# Nanobody substitutions against a cubilin CUB domain

The target is a CUB domain of human cubilin: GNDNIVGTHGKVASPFWPENYPHNSNYQWTVNVNASHVVHGRILEMDIEEIQNCYYDKLRIYDGPSIHARLIGAYCGTQTESFSSTGNSLTFHFYSDSSISGKGFLLEWFAV

The starting binder is a nanobody, numbered sequentially along its chain: QVQLQESGGGSVQAGGSLKLSCAASGRTDGIRDMGWFRQAPGQDREFVATIFSDGGTGYADSVKGRFTISRDNAKNTGYLQMNSLKPEDTAVYYCAAEVRDRYYGGYYDLYWGQGTQVTVSS

A model of the two together, with the target as the first chain:
């Protein structure tokens, strides 16, 4: 699935949050804020299966309006991180395979 | 708000079949994904199956090949066809649906049905 989000603040979570995320998830969220602002966000909770340096299940965060933008990082396990875009857009991509899952992730974002 | 009503639970012998239904009512235009979970006494709730809004599906390993999830969007109803049932499938089965949050764009709230008992005798 794909979500295009416009606003000044919000939340993004894995499917079925706070239950374990389903197998074979492939979701993207693109946050767009006012052109004079950037997007700042925080991972509030994460419990994503950590195998082979996030090879299988992961949350990727991109500095821009699509997954073709610069990758800020790939996250799994129990990481809690803050991040910011350089422009007015940020993209999140969550992927899971057909194996063991965890609770997933919850993040918040705001225009700054 | 969304209400979810399960039906189709009951008792069967091992090897038998049951078909569960989950009818959604209320603000159903905000529903994205639907799923089934189950909980046996003294155990944590576990994932069984999901059907995504685009028609894709996911299954727990313990039910793969035996259970089939489907949905009828015109009737706002999800289904779980359970074949080749085993005593270890005995549990309360819960329907779940994600509904678009009114306040947080891009966020979905999880709604639950009341549960329906499935009992499989050896």
């Amino acid at each position: 699935g794909n979500d295009n989000i416009v606003g000044t603040h919000g939340k993004v979570a894995s499917p079925f949050w706070p239950e374990n995320y389903p197998h074979n998830s492939n979701y993207q969220w693109t946050v767009n804020v006012n052109a004079s602002h950037v997007v700042h966000g925080r991972i509030l909770e994460m419990d994503i299966e950590e195998i082979q340096n996030c090879y299988y299940d992961k949350l990727r965060i991109y500095d821009g309006p699509s997954i073709h933008a610069r990758l800020i990082g790939a996250y799994c396990g129990t990481q809690t991180e803050s991040f910011s875009s350089t422009g007015n857009s940020l993209t999140f991509h969550f992927y899971s395979d057909s194996s063991i899952s965890g609770k997933g992730f919850l993040l918040e974002w705001f225009a700054v | 708000q969304v209400q979810l009503q399960e039906s189709g639970g009951g008792s069967v012998q091992a090897g038998g079949s049951l078909k569960l239904s989950c009818a959604a009512s209320g603000r159903t235009d905000g529903i994205r994904d639907m799923g089934w979970f189950r909980q046996a006494p003294g155990q944590d709730r576990e994932f069984v199956a999901t059907i995504f809004s685009d028609g894709g599906t996911g299954y727990a390993d313990s039910v793969k090949g035996r259970f089939t999830i489907s949905r009828d969007n015109a009737k706002n109803t999800g289904y779980l066809q359970m074949n080749s049932l085993k005593p270890e499938d005995t549990a309360v089965y819960y329907c779940a649906a994600e509904v678009r949050d009114r306040y947080y764009g891009g966020y979905y709230d999880l709604y639950w049905g009341q549960g329906t008992q499935v009992t499989v005798s050896s």

All structures and binding outcomes here are computed predictions rather than measurements.

## 1. Position 35 in CDR1

Bearing glycine 35 to leucine, the binder is predicted to bind far less strongly than the starting design, our first reference. Gly35 only grazes the target's Phe16, and the variant has no reliable pose. Leucine may crowd the space that ring occupies.

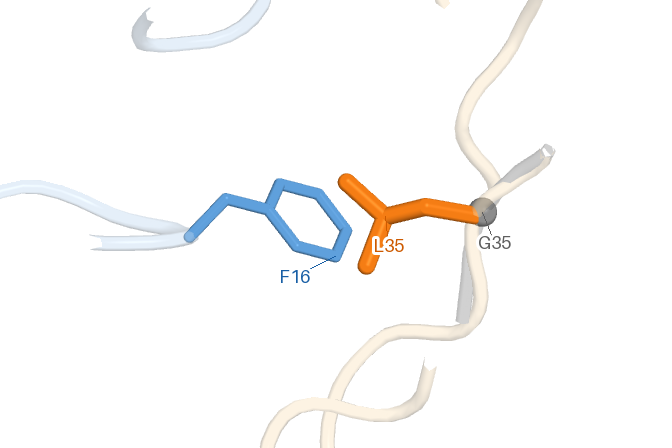
Glycine 35 to leucine, overlaid on the earlier pose near target Phe16, with the old side chain gray, the new one orange and target residues blue. The close-ups each come from a single predicted structure, whose polar contacts are dashed; the discussion ignores those that don't recur across predictions.

## 2. Position 105 in CDR3

With glycine 105 to alanine, the binder is predicted to rank far above the reference, and replaces it. Glycine only brushes the target's Ile5 and Lys11. Alanine pairs backbone to backbone with Lys11, packs against target Trp109 and hydrogen-bonds to it through its own backbone. The methyl group plausibly steadies the loop against the target's strand.

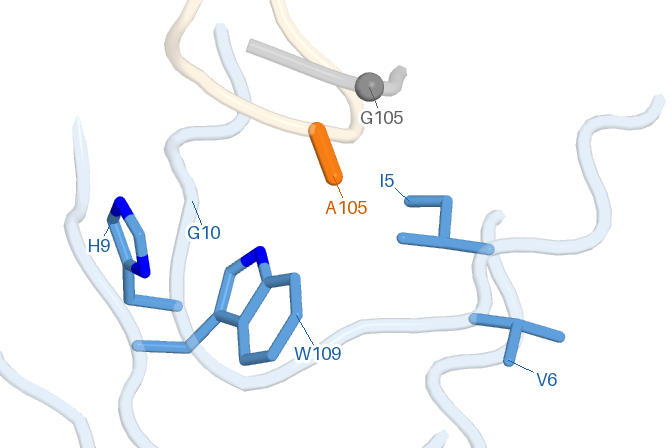
Glycine 105 to alanine, with target Ile5, His9, Gly10 and Trp109.

## 3. Positions 59 and 107

For tyrosine 59 to glutamate plus tyrosine 107 to aspartate, predicted binding deteriorates sharply, with no dependable pose. In the reference, Tyr59 in CDR2 makes a backbone hydrogen bond to target His23, while Tyr107 in CDR3 lies against target Lys11, Ala13, Trp17 and Leu106. A short, charged aspartate probably suits that largely nonpolar patch poorly, though neither substitution is isolated.

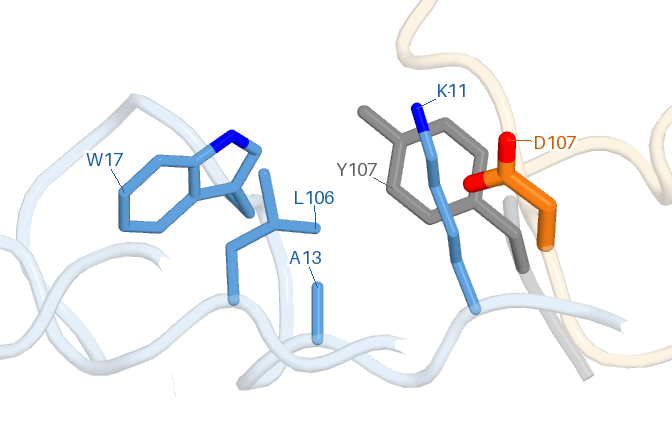
Tyrosine 107 to aspartate, with target Lys11, Ala13, Trp17 and Leu106.

## 4. Position 98 in CDR3

Think of glutamate 98 to tyrosine as a large downgrade to predicted binding. Both residues pack on the target's Pro15 and Phe16, but glutamate's hydrogen bond to the Phe16 backbone gives way to bonds with the backbone of target Ser14 and Trp17. CDR2 also loses contacts with target Gly1, Pro15 and Pro22, suggesting that the bulky ring shifts the binder.

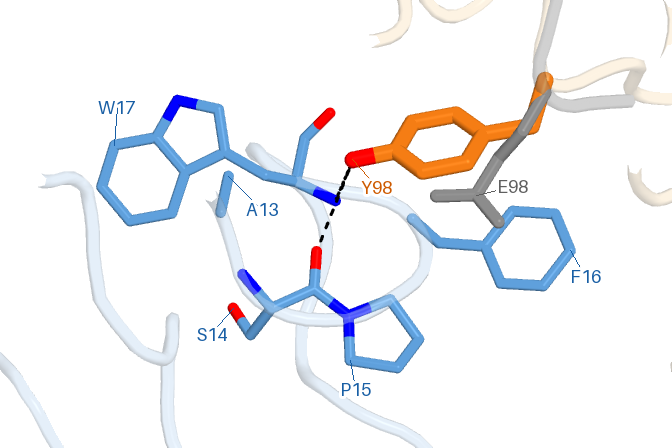
Glutamate 98 to tyrosine, with target Ser14, Pro15, Phe16 and Trp17.

## 5. Position 106 in CDR3

The computed binding call for glycine 106 to leucine is a large loss. Glycine sits lightly against the target's Asp3, Ile5, Val12 and Trp29, whereas leucine packs on these and on target Trp109. That looks attractive, so the contacts do not explain the result. The loop may need glycine's small size or backbone freedom.

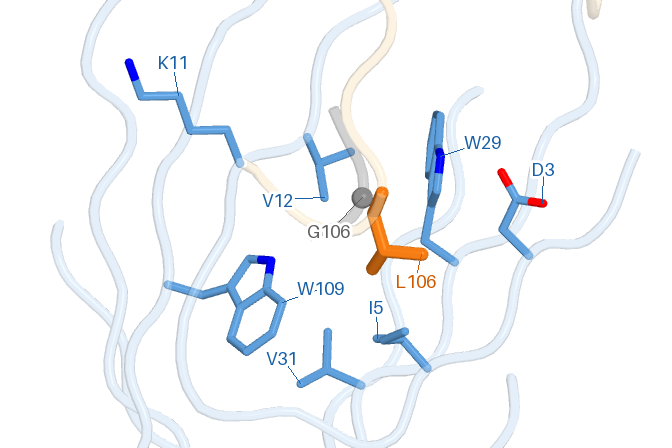
Glycine 106 to leucine, with target Asp3, Ile5, Val12, Trp29 and Trp109.

## 6. Positions 35 and 107

The model suggests that glycine 35 to isoleucine with tyrosine 107 to phenylalanine leaves affinity lower than before. Phe107 keeps the tyrosine's contacts. Ile35 now packs on target Phe16, but the binder's Asp33 loses that ring and its Phe47 leaves target Pro22. Crowding at 35 would fit variant 1, although the missing hydroxyl at 107 could also matter.

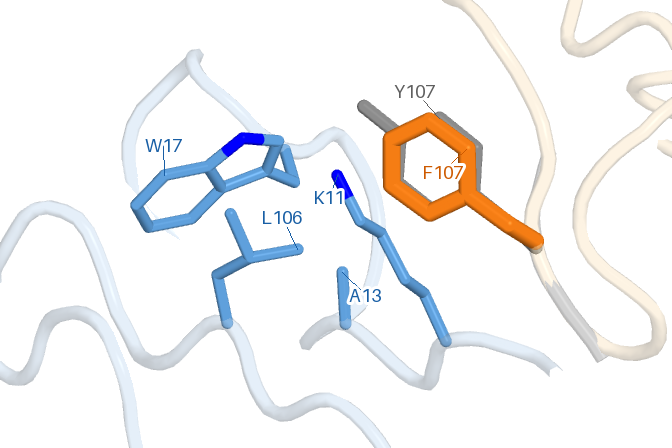
Tyrosine 107 to phenylalanine, with target Lys11, Ala13, Trp17 and Leu106.

## 7. Positions 105 and 106

Bearing alanine 105 to serine and glycine 106 to proline, the binder is expected to bind much less strongly. No convincing pose emerges. Serine puts a hydroxyl where alanine packs on target Trp109, and proline restricts the backbone beside the pairing with target Lys11. Either could unsettle the loop.

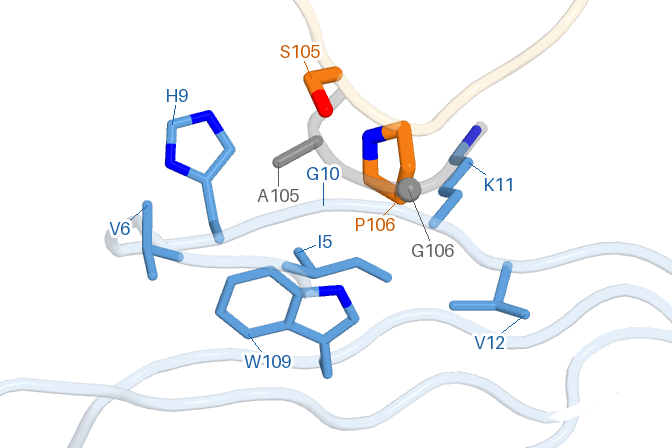
Alanine 105 to serine and glycine 106 to proline, with target Ile5, Lys11, Val12 and Trp109.

## 8. Position 59 in CDR2

With tyrosine 59 to serine, the binder likely ranks alongside the reference, which stays in place. The backbone hydrogen bond to target His23 fades to a glancing contact. Apparently neither that bond nor the ring contributes much, which points suspicion in variant 3 toward position 107.

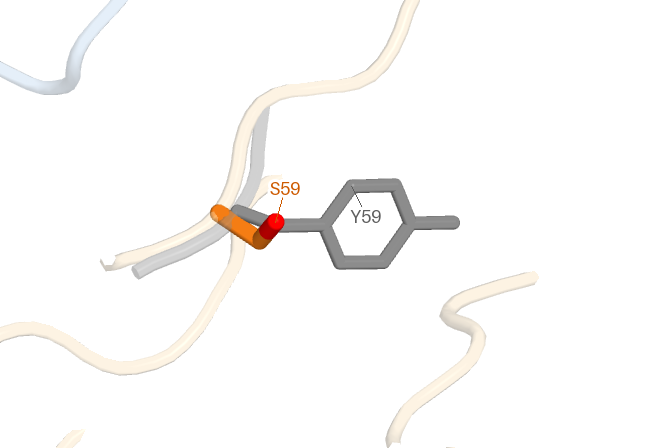
Tyrosine 59 to serine, with no target residue close enough to draw.

## 9. Position 104 in CDR3

For tyrosine 104 to aspartate, predicted binding stays about the same, and the substitution is not kept. Aspartate preserves the packing on target Gly10 and Lys11 and adds a salt bridge to that lysine. The charge pair may merely offset the lost ring, since surface salt bridges compete with water.

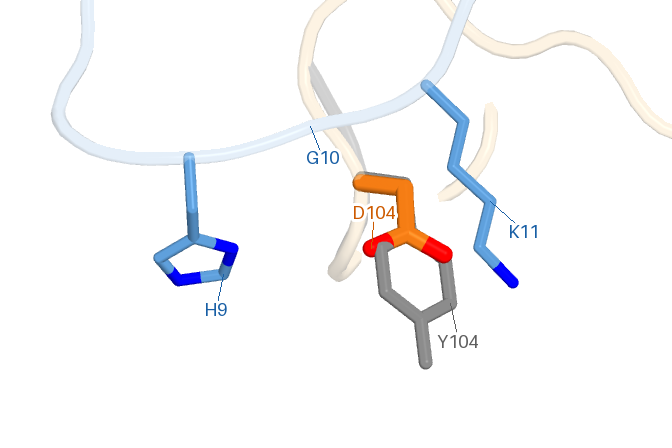
Tyrosine 104 to aspartate, with target His9, Gly10 and Lys11.

## 10. Position 52 in CDR2

Think of phenylalanine 52 to methionine as an upgrade to predicted binding, giving a new reference. Phenylalanine packs on target Pro15, Pro22 and Tyr27, while methionine keeps Tyr27 and reaches target Gly1. The binder's Arg32 loses Tyr27 and its Asp54 loses a hydrogen bond to Gly1, so the contacts offer no clear explanation. A flexible chain may simply fit more easily than a ring.

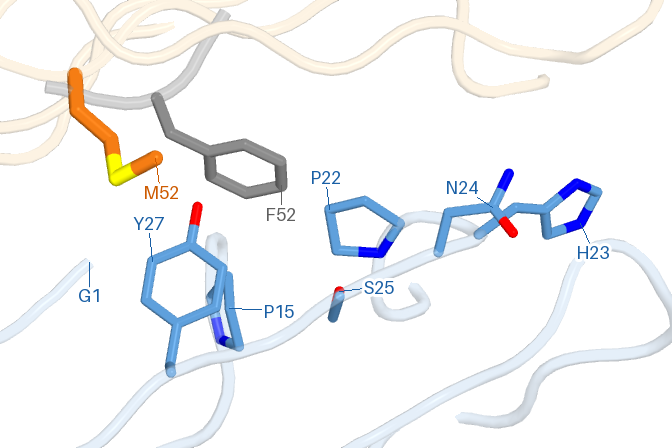
Phenylalanine 52 to methionine, with target Gly1, Pro15, Pro22 and Tyr27.

## 11. Positions 58 and 108

The computed binding call for glycine 58 to asparagine with tyrosine 108 to methionine is a gain, and both enter the reference. In CDR2, where glycine has no lasting contact, asparagine hydrogen-bonds to the backbone of target His23 and packs on target Asn24. In CDR3, methionine gives up tyrosine's hydrogen bond to target Asp3, while the binder's Arg100 gains a salt bridge to it. Either change could account for the benefit.

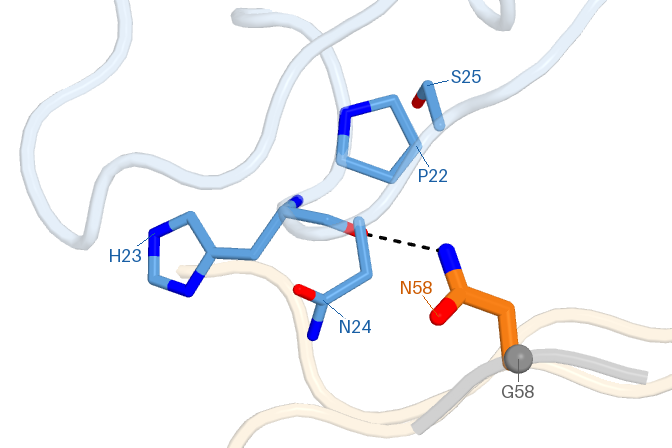
Glycine 58 to asparagine, with target Pro22, His23, Asn24 and Ser25.

## 12. Position 106 in CDR3

The model suggests that glycine 106 to proline, on its own, lowers affinity. Proline packs on target Asp3, Ile5, Val12 and Trp29, which glycine only skims. However, the binder's Ala105 loses its packing on target Trp109, and the backbone pairing with target Lys11 moves from Ala105 to Tyr104. Filling this space seems to displace the neighboring residues.

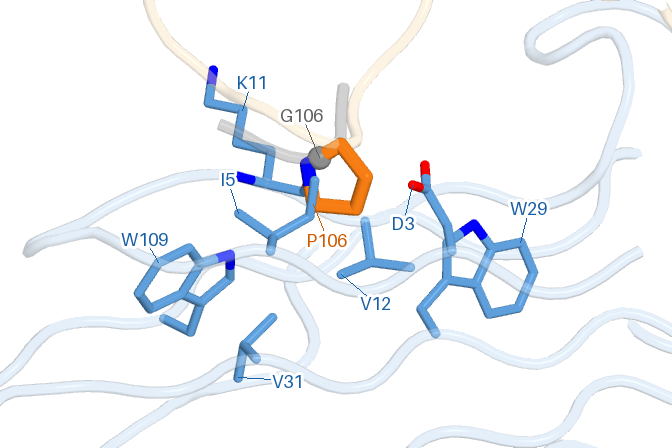
Glycine 106 to proline, with target Asp3, Ile5, Val12 and Trp29.

## 13. Positions 105 and 107

Bearing alanine 105 to tyrosine and tyrosine 107 to glutamate, the binder is predicted to bind far more weakly. Both positions still pair with the backbone of target Lys11. Glu107, though, loses the packing on target Ala13, Trp17 and Leu106. Tyr105 reaches target Gly7 but no longer hydrogen-bonds to target Trp109, and the binder's Tyr104 lifts off Gly10 and Lys11. Lost nonpolar cover and excess bulk are both plausible causes.

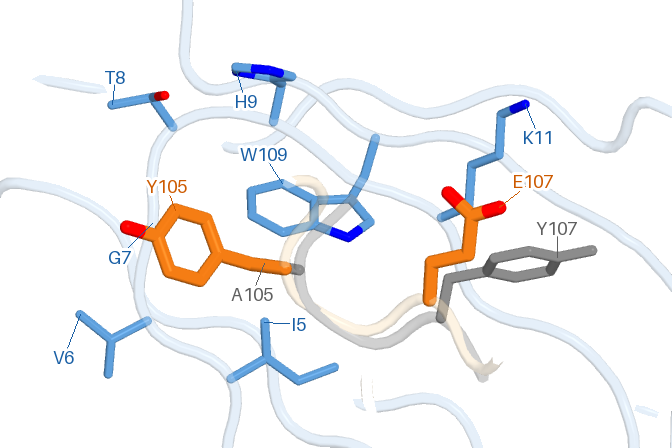
Alanine 105 to tyrosine and tyrosine 107 to glutamate, with target Gly7, Lys11 and Trp109.

## 14. Positions 59 and 106

With tyrosine 59 to threonine and glycine 106 to alanine, the binder likely ranks far below the reference. Position 59 loses only a faint contact with target Asn24. Ala106 packs on target Ile5, but the binder's Arg100 loses its salt bridge to target Asp3, and its Ala105 loses the hydrogen bond to target Trp109. Since 59 tolerated serine earlier, the methyl at 106 is the likelier cause.

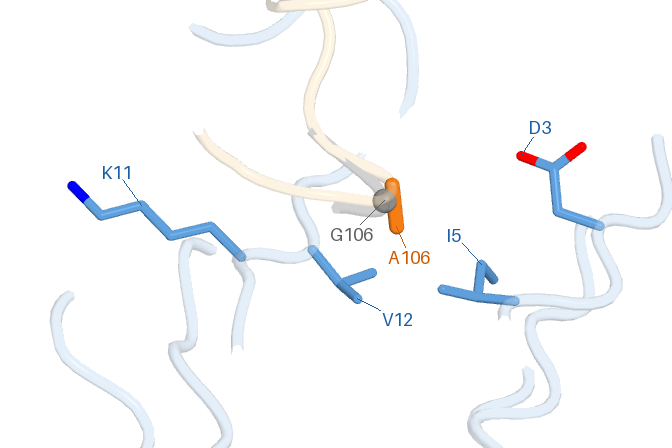
Glycine 106 to alanine, with target Asp3, Ile5, Lys11 and Val12.

## 15. Positions 104 and 107

For tyrosine 104 to alanine plus tyrosine 107 to alanine, predicted binding deteriorates steeply. Ala104 hardly reaches target His9 and Gly10, where the ring packed. Ala107 keeps the backbone pairing with target Lys11 but loses all its packing, so that pairing alone appears insufficient. Position 104 accepted aspartate, which hints that 107 matters more, though both change here.

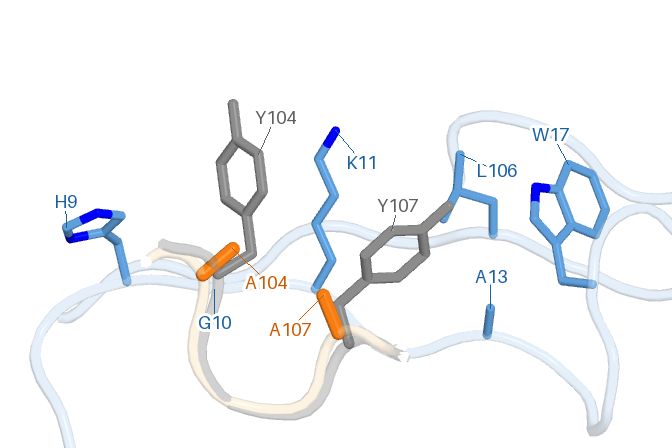
Tyrosines 104 and 107 to alanine, with target His9, Gly10, Lys11, Ala13, Trp17 and Leu106.

## 16. Positions 32 and 105

Think of arginine 32 to serine with alanine 105 to glycine as a major downgrade to predicted binding. In CDR1, serine cannot keep arginine's salt bridge to target Asp3, and the binder's Arg100 loses its own bridge too. Gly105 gives up the hydrogen bonds to target Lys11 and Trp109 and the packing on Trp109. This mirrors variant 2, although the loss of Arg32 may add to the cost.

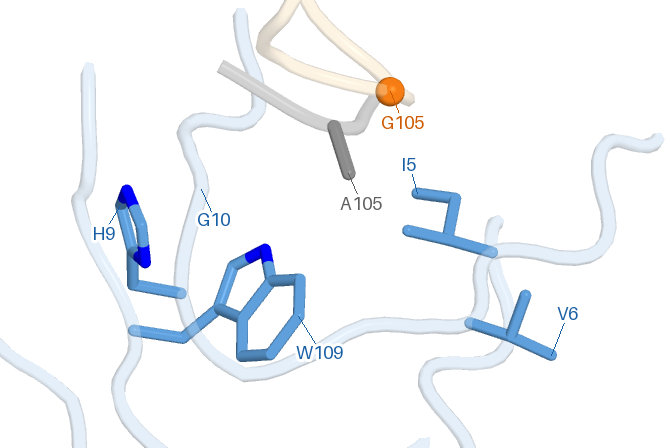
Alanine 105 to glycine, with target Ile5, His9, Gly10 and Trp109.

## What this target wants from a binder

The best design is variant 11, which carries glycine 105 to alanine, phenylalanine 52 to methionine, glycine 58 to asparagine and tyrosine 108 to methionine. It is predicted to bind far better than the start, with a confidently modelled interface.

Its sequence is: QVQLQESGGGSVQAGGSLKLSCAASGRTDGIRDMGWFRQAPGQDREFVATIMSDGGTNYADSVKGRFTISRDNAKNTGYLQMNSLKPEDTAVYYCAAEVRDRYYAGYMDLYWGQGTQVTVSS

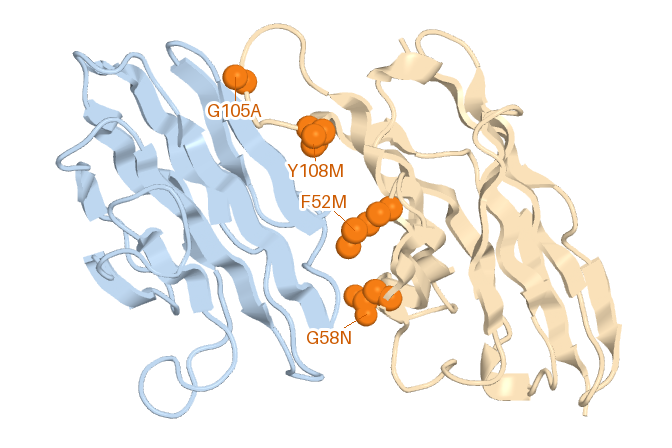
The final complex, with the target pale blue, the binder pale orange and side chains that differ from the start shown as orange spheres.

The predictions favor a CDR3 that pairs with the target's backbone at Lys11. They prefer alanine at binder position 105, against target Trp109, and glycine at 106. At 107 they favor tyrosine, covering target Ala13, Trp17 and Leu106, although that position only ever changes alongside another.

Around target Phe16, they favor keeping the binder's Gly35 and Glu98. The binder's Asp33, Phe37, Thr50 and Leu110 also pack on that ring, and its Arg45 forms a salt bridge with target Glu19, but these go untested. Methionine is preferred at 52. The pair of Asn58 and Met108 is favored too, in a design where Asn58 bonds to the target's His23 backbone and Arg32 and Arg100 engage target Asp3. Binder positions 59 and 104 look more tolerant.

The predictions argue against bulk at 35, 98 or 105, any side chain tried at 106, and acidic or tiny residues at 107. Here, added contacts at one position often come with losses at others, so judge each substitution by the whole interface.